# Tuning a nanobody against a SmpA/OmlA family protein

Target, a SmpA/OmlA family protein from *Bradyrhizobium erythrophlei*: MVLACVPGNARATCGVTRASYAALQMLMAYSDVVKTLGCEGEHIFDRKDDPSMVSYEYMWDGAAPRSSVSLVFGNGKLMSMSQYNLD

Starting nanobody (VHH): QVQLVESGGGLVQTGDSLRLSCAASGRTFSYLAMGWFRQAPGKERELVAAIDRFGDSTYYADFAKGRFTISRDNAKNMLYLRMSSLKPEDTAVYYCAAKGSFENPSDTGPVYYWGQGTQVTVSS

Co-folded model of the target and the binder:
């Protein structure tokens, strides 16, 4: 009987899957996105040059090697989603 | 917050090579697309080269193709520009720049962070 491997493999501790990415919906709050993806994102940049729309960008590593997700929130709501190389 | 500091500029002669470095502070460098821009006196700042967050895709302005190489080392928070076959028209201040999550490095979209610049002067 061979047990499954082990911490320290090539995968990130938290990595977004295609399935969890597909479960995201526009207008979700950041806290709901974190619940859906299972981990916090990395805060990348705030854009406040439009007083009617304050936007925040967060990024996650994906589960696949060299994969990522970028989410932009406008006034606290998910407004833009993009991904690179999710499996 | 990311701070970017360029180094490696200087006075060189036509035909010389030069390697510019950009040291980034902050924990988010590996998430950012990066680029080098330059500005000669009296001219608009222009893109020289860009690279995605993983180093999978690169872009070069026409004047840089075949002479310049952009690269990055995410473990060390470093961006590089190797310049060869330098010409007097390459004389400019060179700026390190960090862009958002956009995966197309040729896009001239908003730059989030600029370095202070390093002068490159190429004499005849």
């Amino acid at each position: 009987m061979v047990l499954a491997c082990v911490p320290g493999n090539a995968r990130a501790t938290c990595g977004v899957t295609r399935a969890s990415y597909a479960a995201l919906q526009m207008l979700m709050a950041y806290s709901d996105v974190v619940k859906t993806l299972g981990c916090e994102g990395e805060h990348i940049f705030d854009r406040k040059d439009d007083p009617s729309m304050v936007s925040y960008e967060y990024m996650w590593d994906g589960a696949a090697p060299r994969s990522s997700v970028s989410l932009v929130f406008g006034n606290g709501k998910l407004m833009s989603m993009s991904q690179y190389n999710l499996d | 917050q990311v701070q970017l500091v360029e180094s490696g500029g200087g006075l060189v002669q036509t035909g010389d090579s030069l390697r510019l470095s950009c040291a980034a502070s902050g924990r988010t460098f590996s998430y950012l697309a990066m680029g080098w821009f330059r500005q000669a006196p009296g001219k608009e700042r222009e893109l020289v080269a860009a690279i995605d967050r993983f180093g999978d895709s690169t872009y070069y302005a026409d004047f840089a193709k075949g002479r310049f190489t952009i690269s990055r080392d995410n473990a060390k928070n470093m961006l590089y520009l190797r310049m060869s076959s330098l010409k007097p028209e390459d004389t400019a201040v060179y700026y390190c720049a960090a862009k958002g999550s956009f995966e197309n490095p040729s896009d001239t979209g908003p730059v989030y962070y600029w370095g202070q610049g390093t002068q490159v002067t190429v004499s005849s």

The site lies mostly on the target's β-strands. It combines hydrophobic and aromatic side chains (I44, F45, M59, Y84) with acidic ones (E42, E57, D61) and several serines, while R66 and S67 sit in a loop. Numbering is sequential along each chain, so nanobody positions don't follow an antibody scheme.

All structures here are computer models, and the effects on binding are predicted from them rather than measured. Each mutant is built on the best design so far, which I'll call the reference, and its substitutions are kept only if it outperforms that design.

## The charged edges and CDR2

When introduced into the starting binder, R27E/F54Y is predicted to impair binding severely. In CDR1, binder R27 forms a salt bridge with target E42, and glutamate replaces that attraction with neighbouring negative charges. In CDR2, binder F54 lies against target R66, S67, S68 and Y84, with a backbone hydrogen bond to R66. Tyrosine keeps the packing on R66 and Y84 but bonds to the S67 backbone instead. Charge repulsion is the obvious suspect, although the substitutions aren't separated here.

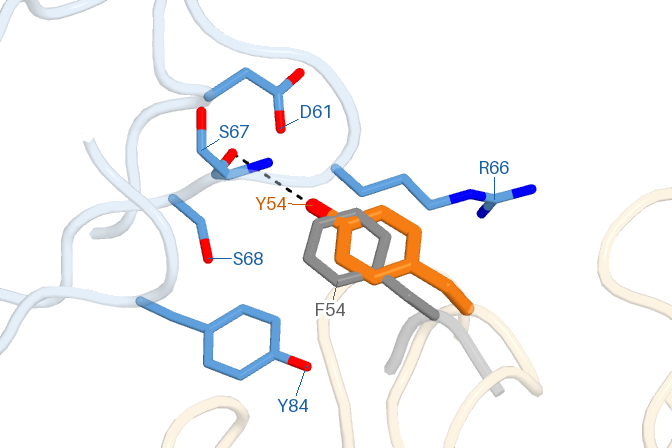
F54Y near target R66, S67, S68 and Y84, with the old side chain in gray, the new one in orange and target residues in blue. Only one of the repeated predictions is pictured each time, with dashes for its possible hydrogen bonds; the text follows the consensus of the predictions, so the two can differ.

For this binder, D56L/G100Q is expected to hinder binding. Binder D56 in CDR2 makes a salt bridge with target R66 and a hydrogen bond to target Y84, whereas leucine only rests against R66. Nearby binder F54 also loses its backbone hydrogen bond. CDR3 position 100 hardly reaches target E57 as either glycine or glutamine, so the lost polar contacts in CDR2 are the likelier cause.

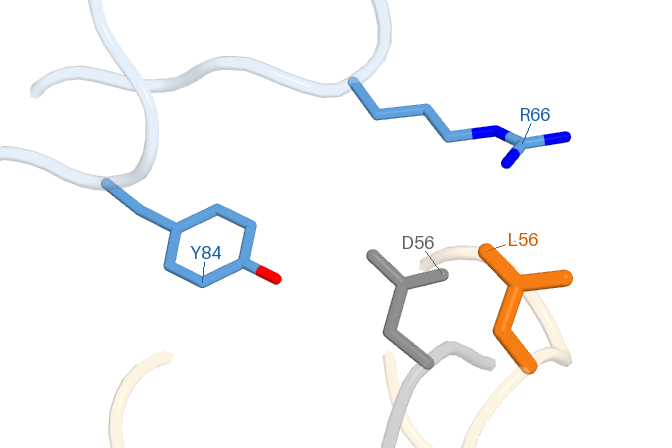
D56L beside target R66 and Y84.

## Around target I44, F45 and E57

Following R27H/Y112M, modelled binding is reduced. Histidine at binder position 27 still hydrogen-bonds to target E42, but the salt bridge is gone. In CDR3, methionine preserves Y112's packing against target I44 and F45 while giving up its hydrogen bond to target E57, and neighbouring binder Y113 comes off F45. Both substitutions weaken the pairing with an acidic residue, and either could be responsible.

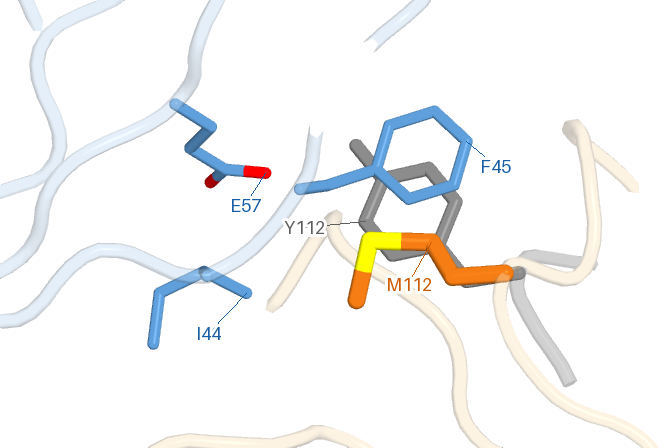
Y112M with target I44, F45 and E57.

The computed binding call for Y31W/Y112I is a loss. Binder Y31 in CDR1 lies across target E42, I44 and M59, and tryptophan extends that footprint to W60 and D61. Isoleucine at binder position 112 holds on to target F45 but loses both I44 and the hydrogen bond to E57. Whatever the larger ring contributes, the pair doesn't make up for what it removes.

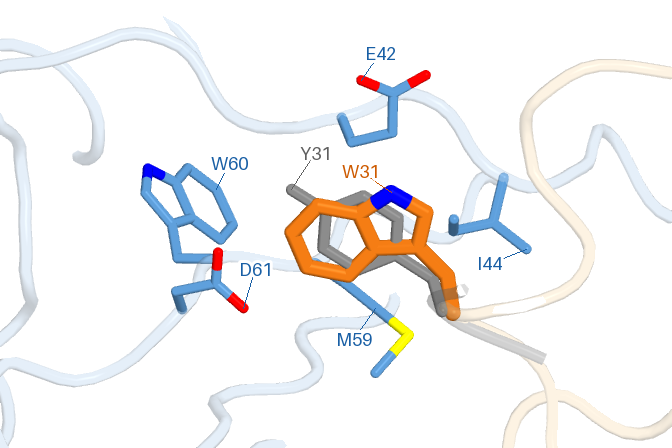
Y31W against target E42, I44, M59, W60 and D61.

The L32Y mutant probably binds more strongly, according to the prediction. Leucine at this CDR1 position only grazes target I44. Tyrosine packs against it and hydrogen-bonds to its backbone, suggesting that the extra reach and polar tip let it anchor to the strand. Other contacts adjust too: binder Y31 meets target D61, and binder R53 and F102 make new contacts with target S68. L32Y becomes part of the reference.

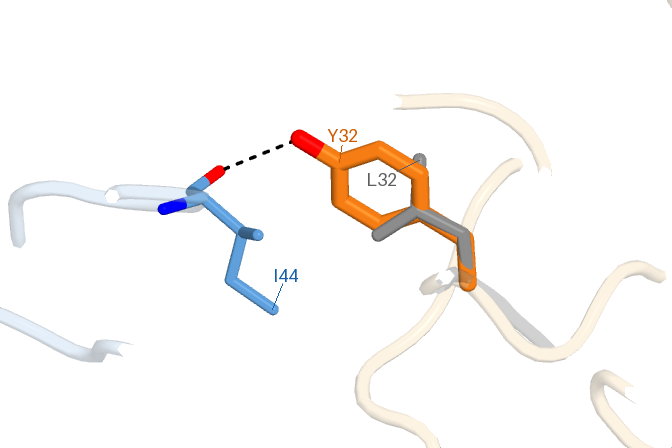
L32Y next to target I44.

Introduced into this new reference, Y112F is predicted to impair binding badly. Binder Y112 sits against target F45 and E57 and hydrogen-bonds to the latter. Phenylalanine lacks only the hydroxyl, yet the complex can no longer be modelled with confidence. That points to the bond with E57, which methionine and isoleucine also lose, though it doesn't explain why this drop is steeper.

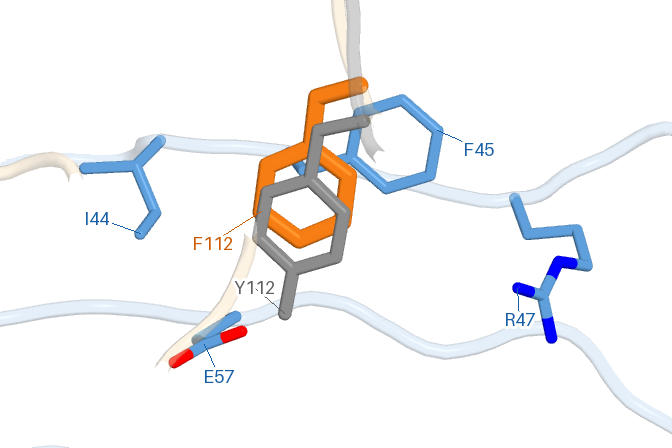
Y112F among target I44, F45, R47 and E57.

For this binder, G100R/D107N helps predicted binding. Both positions are in CDR3, and neither has a lasting target contact beforehand. Arginine at 100 reaches out to form a salt bridge with target E57 and a hydrogen bond to target S70, while binder N107 stays unengaged. Elsewhere, binder Y31 gains a hydrogen bond to target D61, and the backbones of binder Q1 and target H43 pair up.

A long, positive side chain suits this acidic, polar spot, so arginine is the plausible contributor, but it isn't tested alone. Both substitutions join L32Y in the reference.

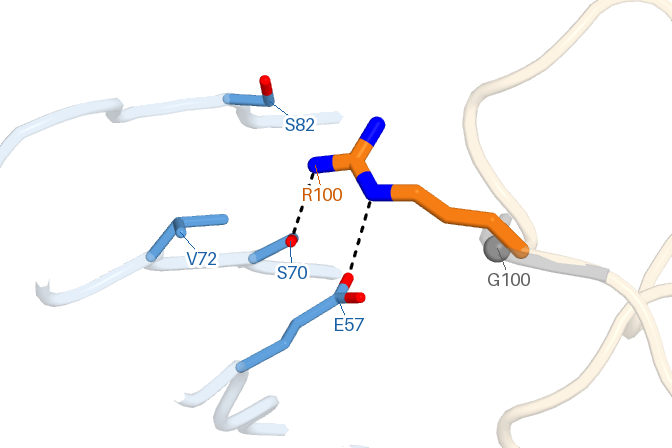
G100R with target E57, S70, V72 and S82.

## Across the strands and the R66 loop

Following Y32G, computed binding is sharply reduced. Glycine removes the ring that covers target I44 and the hydroxyl available to its backbone, and no reliable binding arrangement emerges. Added flexibility in CDR1 may contribute, but the result also fits the earlier gain from placing tyrosine here.

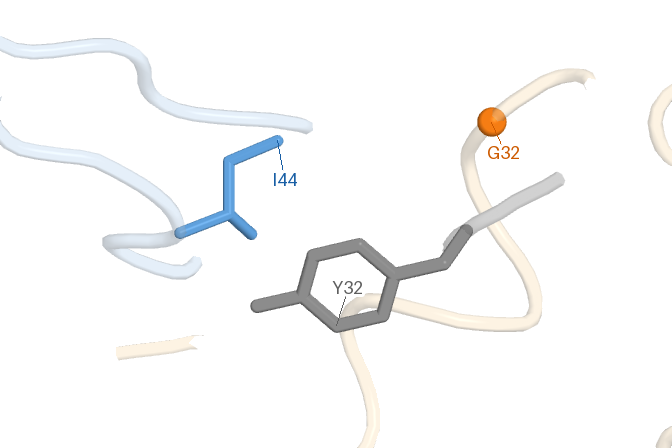
Y32G beside target I44.

The predicted call for R27Y/F102T is a large loss. In the reference, binder R27 pairs with target E42, and binder F102 in CDR3 spreads over target M59, S68, V69, S70, S82, Q83 and Y84. Tyrosine has no positive charge, and threonine is probably too small to cover that stretch of sheet. The mutant can't be placed convincingly on the target, so there are no new contacts to help divide the blame.

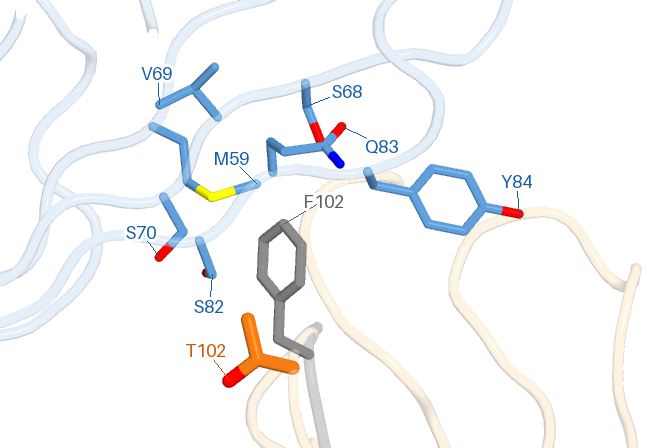
F102T over target M59, S68, V69, S70, S82, Q83 and Y84.

The F54E mutant is expected to bind far less strongly. Binder F54 rests against target R66 and Y84. Glutamate might look like a good partner for that arginine, but the model finds no dependable fit. My inference is that this spot prefers a flat ring, and that an extra acid is unwelcome when binder D56 already pairs with target R66.

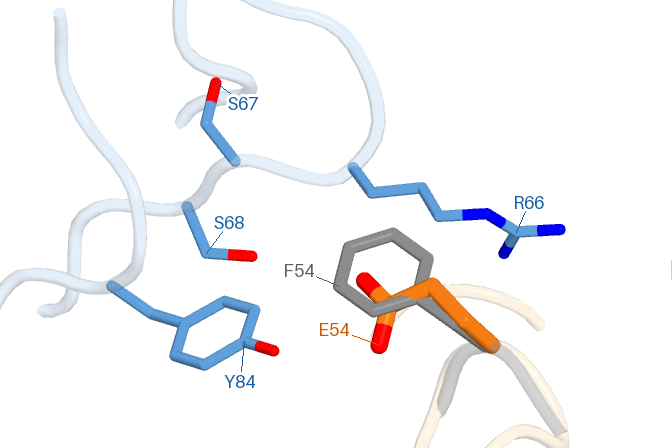
F54E laid onto the earlier design's pose, with target R66, S67, S68 and Y84.

## Where CDR1 and CDR3 meet the sheet

When introduced into the reference, R27T/Y32V greatly impairs modelled binding. Threonine trades the salt bridge to target E42 for a hydrogen bond. Valine merely brushes target I44, and its side chain can't bond to that backbone. Binder Y31 also loses hold of target D61. Shortening both side chains seems to loosen CDR1, even though binder T28 picks up contact with target I44.

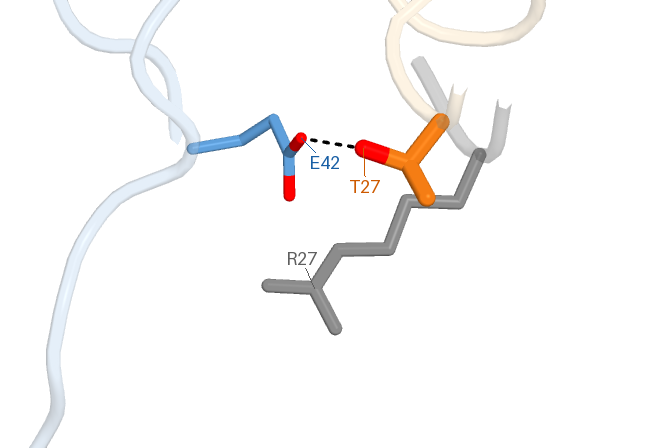
R27T facing target E42.

For this binder, Y31L/Y32R is predicted to hinder binding severely. The substitutions remove adjacent tyrosines that cover target E42, I44, M59 and D61 and hydrogen-bond to D61 and the I44 backbone. Leucine keeps some hydrophobic character and arginine can donate hydrogen bonds, but together they apparently can't stand in for the rings. The resulting complex is too uncertain to read contacts from.

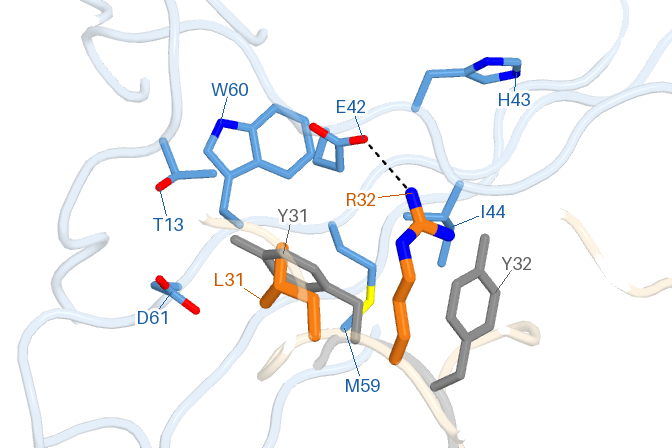
Y31L/Y32R near target E42, H43, I44, M59 and D61.

Following R27W/Y113L, predicted binding is much reduced. Tryptophan gives up the salt bridge with target E42 and finds no stable contact in return. Leucine also disengages, where binder Y113 packs against target F45 and hydrogen-bonds to the target I44 backbone. Binder T28 gains a hydrogen bond to target E42, which appears to be poor compensation for losses in both loops.

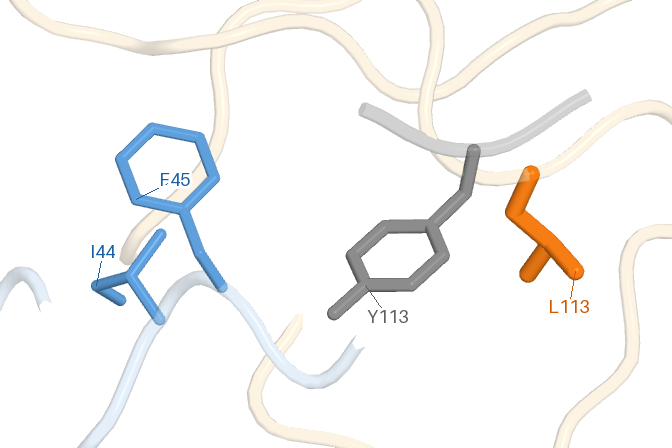
Y113L with target I44 and F45.

The computed call for Y31K/F102L is a loss. Lysine at binder position 31 makes a salt bridge with target D61 and still touches E42 and I44, but it leaves M59. Leucine at binder position 102 retains target S70, S82 and Y84 while losing M59, S68, V69 and Q83. The new charge pair seems to be worth less than the aromatic coverage, with neither position now packing on target M59.

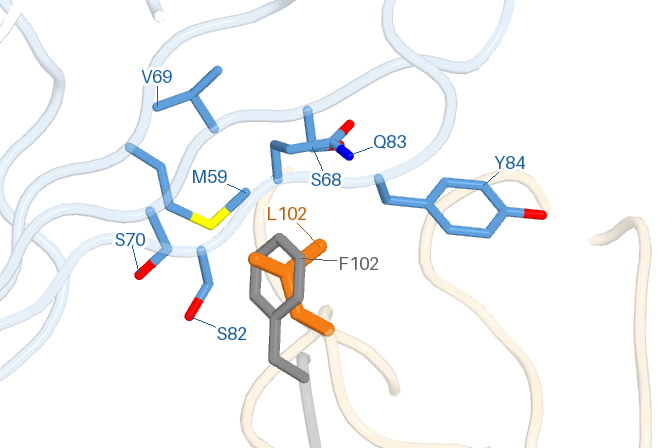
F102L over target M59, S68, V69, S70, S82, Q83 and Y84.

The Y31L/Y112Q mutant is expected to bind far less strongly. Leucine can't reproduce binder Y31's hydrogen bond to target D61. Glutamine is polar, but it lacks the ring with which binder Y112 covers target I44 and F45 while reaching E57. No trustworthy complex is obtained, so this reasoning rests on the reference's contacts alone.

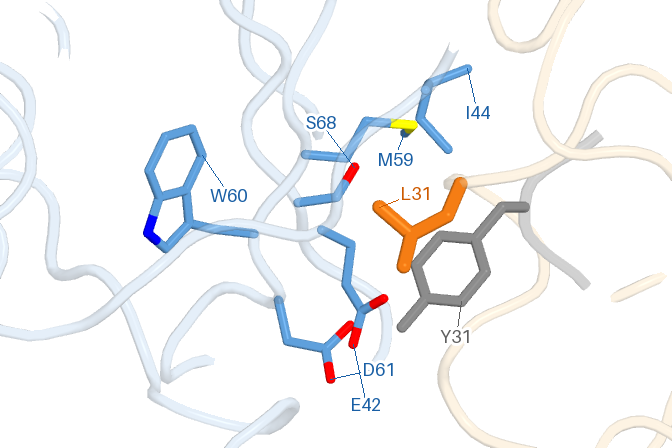
Y31L among target E42, I44, M59, W60, D61 and S68.

Introduced on its own, Y31W is predicted to impair binding. Tryptophan keeps the tyrosine's packing partners and adds target W60, but loses the hydrogen bond to target D61. The backbone bond between binder Q1 and target H43 goes too. Those losses may matter, or the bulkier ring may simply fit less well. Either way, touching more of the target doesn't guarantee a better prediction.

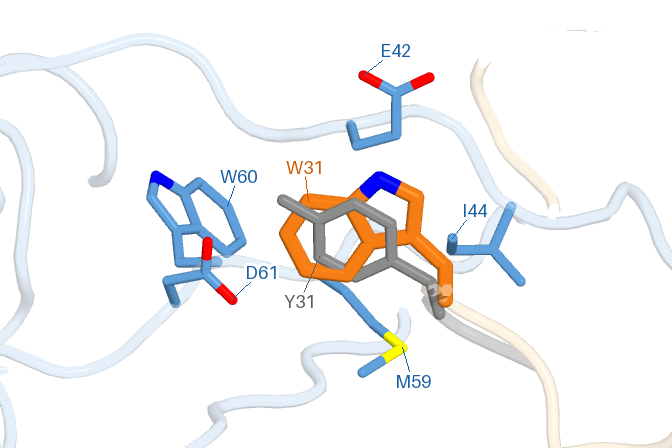
Y31W with target E42, I44, M59, W60 and D61.

For this binder, T28V/Y113N strongly hinders modelled binding. In CDR1, valine turns threonine's glancing contacts into packing against target E42 and I44. Asparagine at binder position 113, however, loses both target F45 and the bond to the I44 backbone, and the hydrogen bonds from binder Q1 and Y31 disappear. Together with the Y113L-containing mutant, this suggests that position 113 needs tyrosine's reach, though neither mutant isolates it.

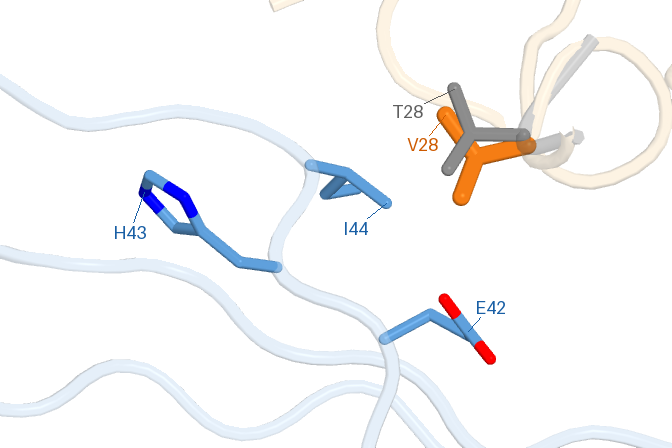
T28V beside target E42, H43 and I44.

Following S101F/P110N, predicted binding is enhanced. Both substitutions are in CDR3. Serine at 101 only skims target M59, whereas phenylalanine packs against target S68 and Y84, extending the aromatic cover from binder F54 and F102. Position 110 goes from no steady contact to a light touch on target R47.

The new ring is the more visible explanation, but removing proline could also reshape the loop. The gain comes despite losing the hydrogen bonds from binder Q1 to target H43 and from binder Y31 to target D61, so neither looks essential. Both substitutions are kept.

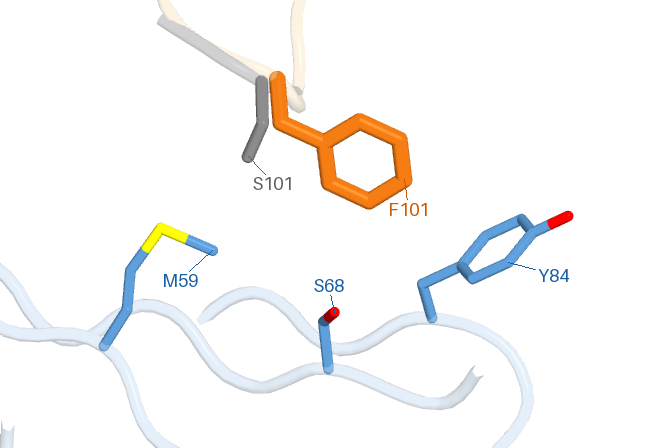
S101F with target M59, S68 and Y84.

## The interface as a whole

The best design carries L32Y/G100R/S101F/D107N/P110N. It is predicted to bind far better than the starting nanobody, and its interface is modelled with confidence.

Final sequence: QVQLVESGGGLVQTGDSLRLSCAASGRTFSYYAMGWFRQAPGKERELVAAIDRFGDSTYYADFAKGRFTISRDNAKNMLYLRMSSLKPEDTAVYYCAAKRFFENPSNTGNVYYWGQGTQVTVSS

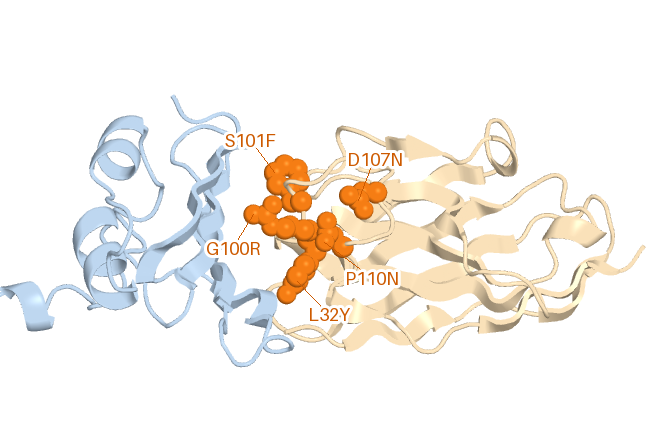
The whole final complex, with the target in pale blue, the binder in pale orange and the side chains that differ from the start as orange spheres.

The predictions favor tyrosines around target I44 and F45. Binder Y32 and Y113 combine packing with hydrogen bonds to the target I44 backbone, binder Y112 bonds to target E57, and binder Y31 spans target I44 and M59. Toward target S68 and Y84, they favor broad hydrophobic rings, supplied by binder F54, F101 and F102. Opposite charges complete the interface: binder R27, R53 and R100 meet target E42, D61 and E57 respectively, and binder D56 meets target R66.

Single substitutions support the choices at binder positions 31, 32, 54 and 112, while the rest rely on paired substitutions or modelled contacts. On that evidence, avoid replacing the interface rings with small, aliphatic or charged side chains, removing the hydroxyl at 112, enlarging 31 to tryptophan, or giving up the salt bridges at 27 and 56.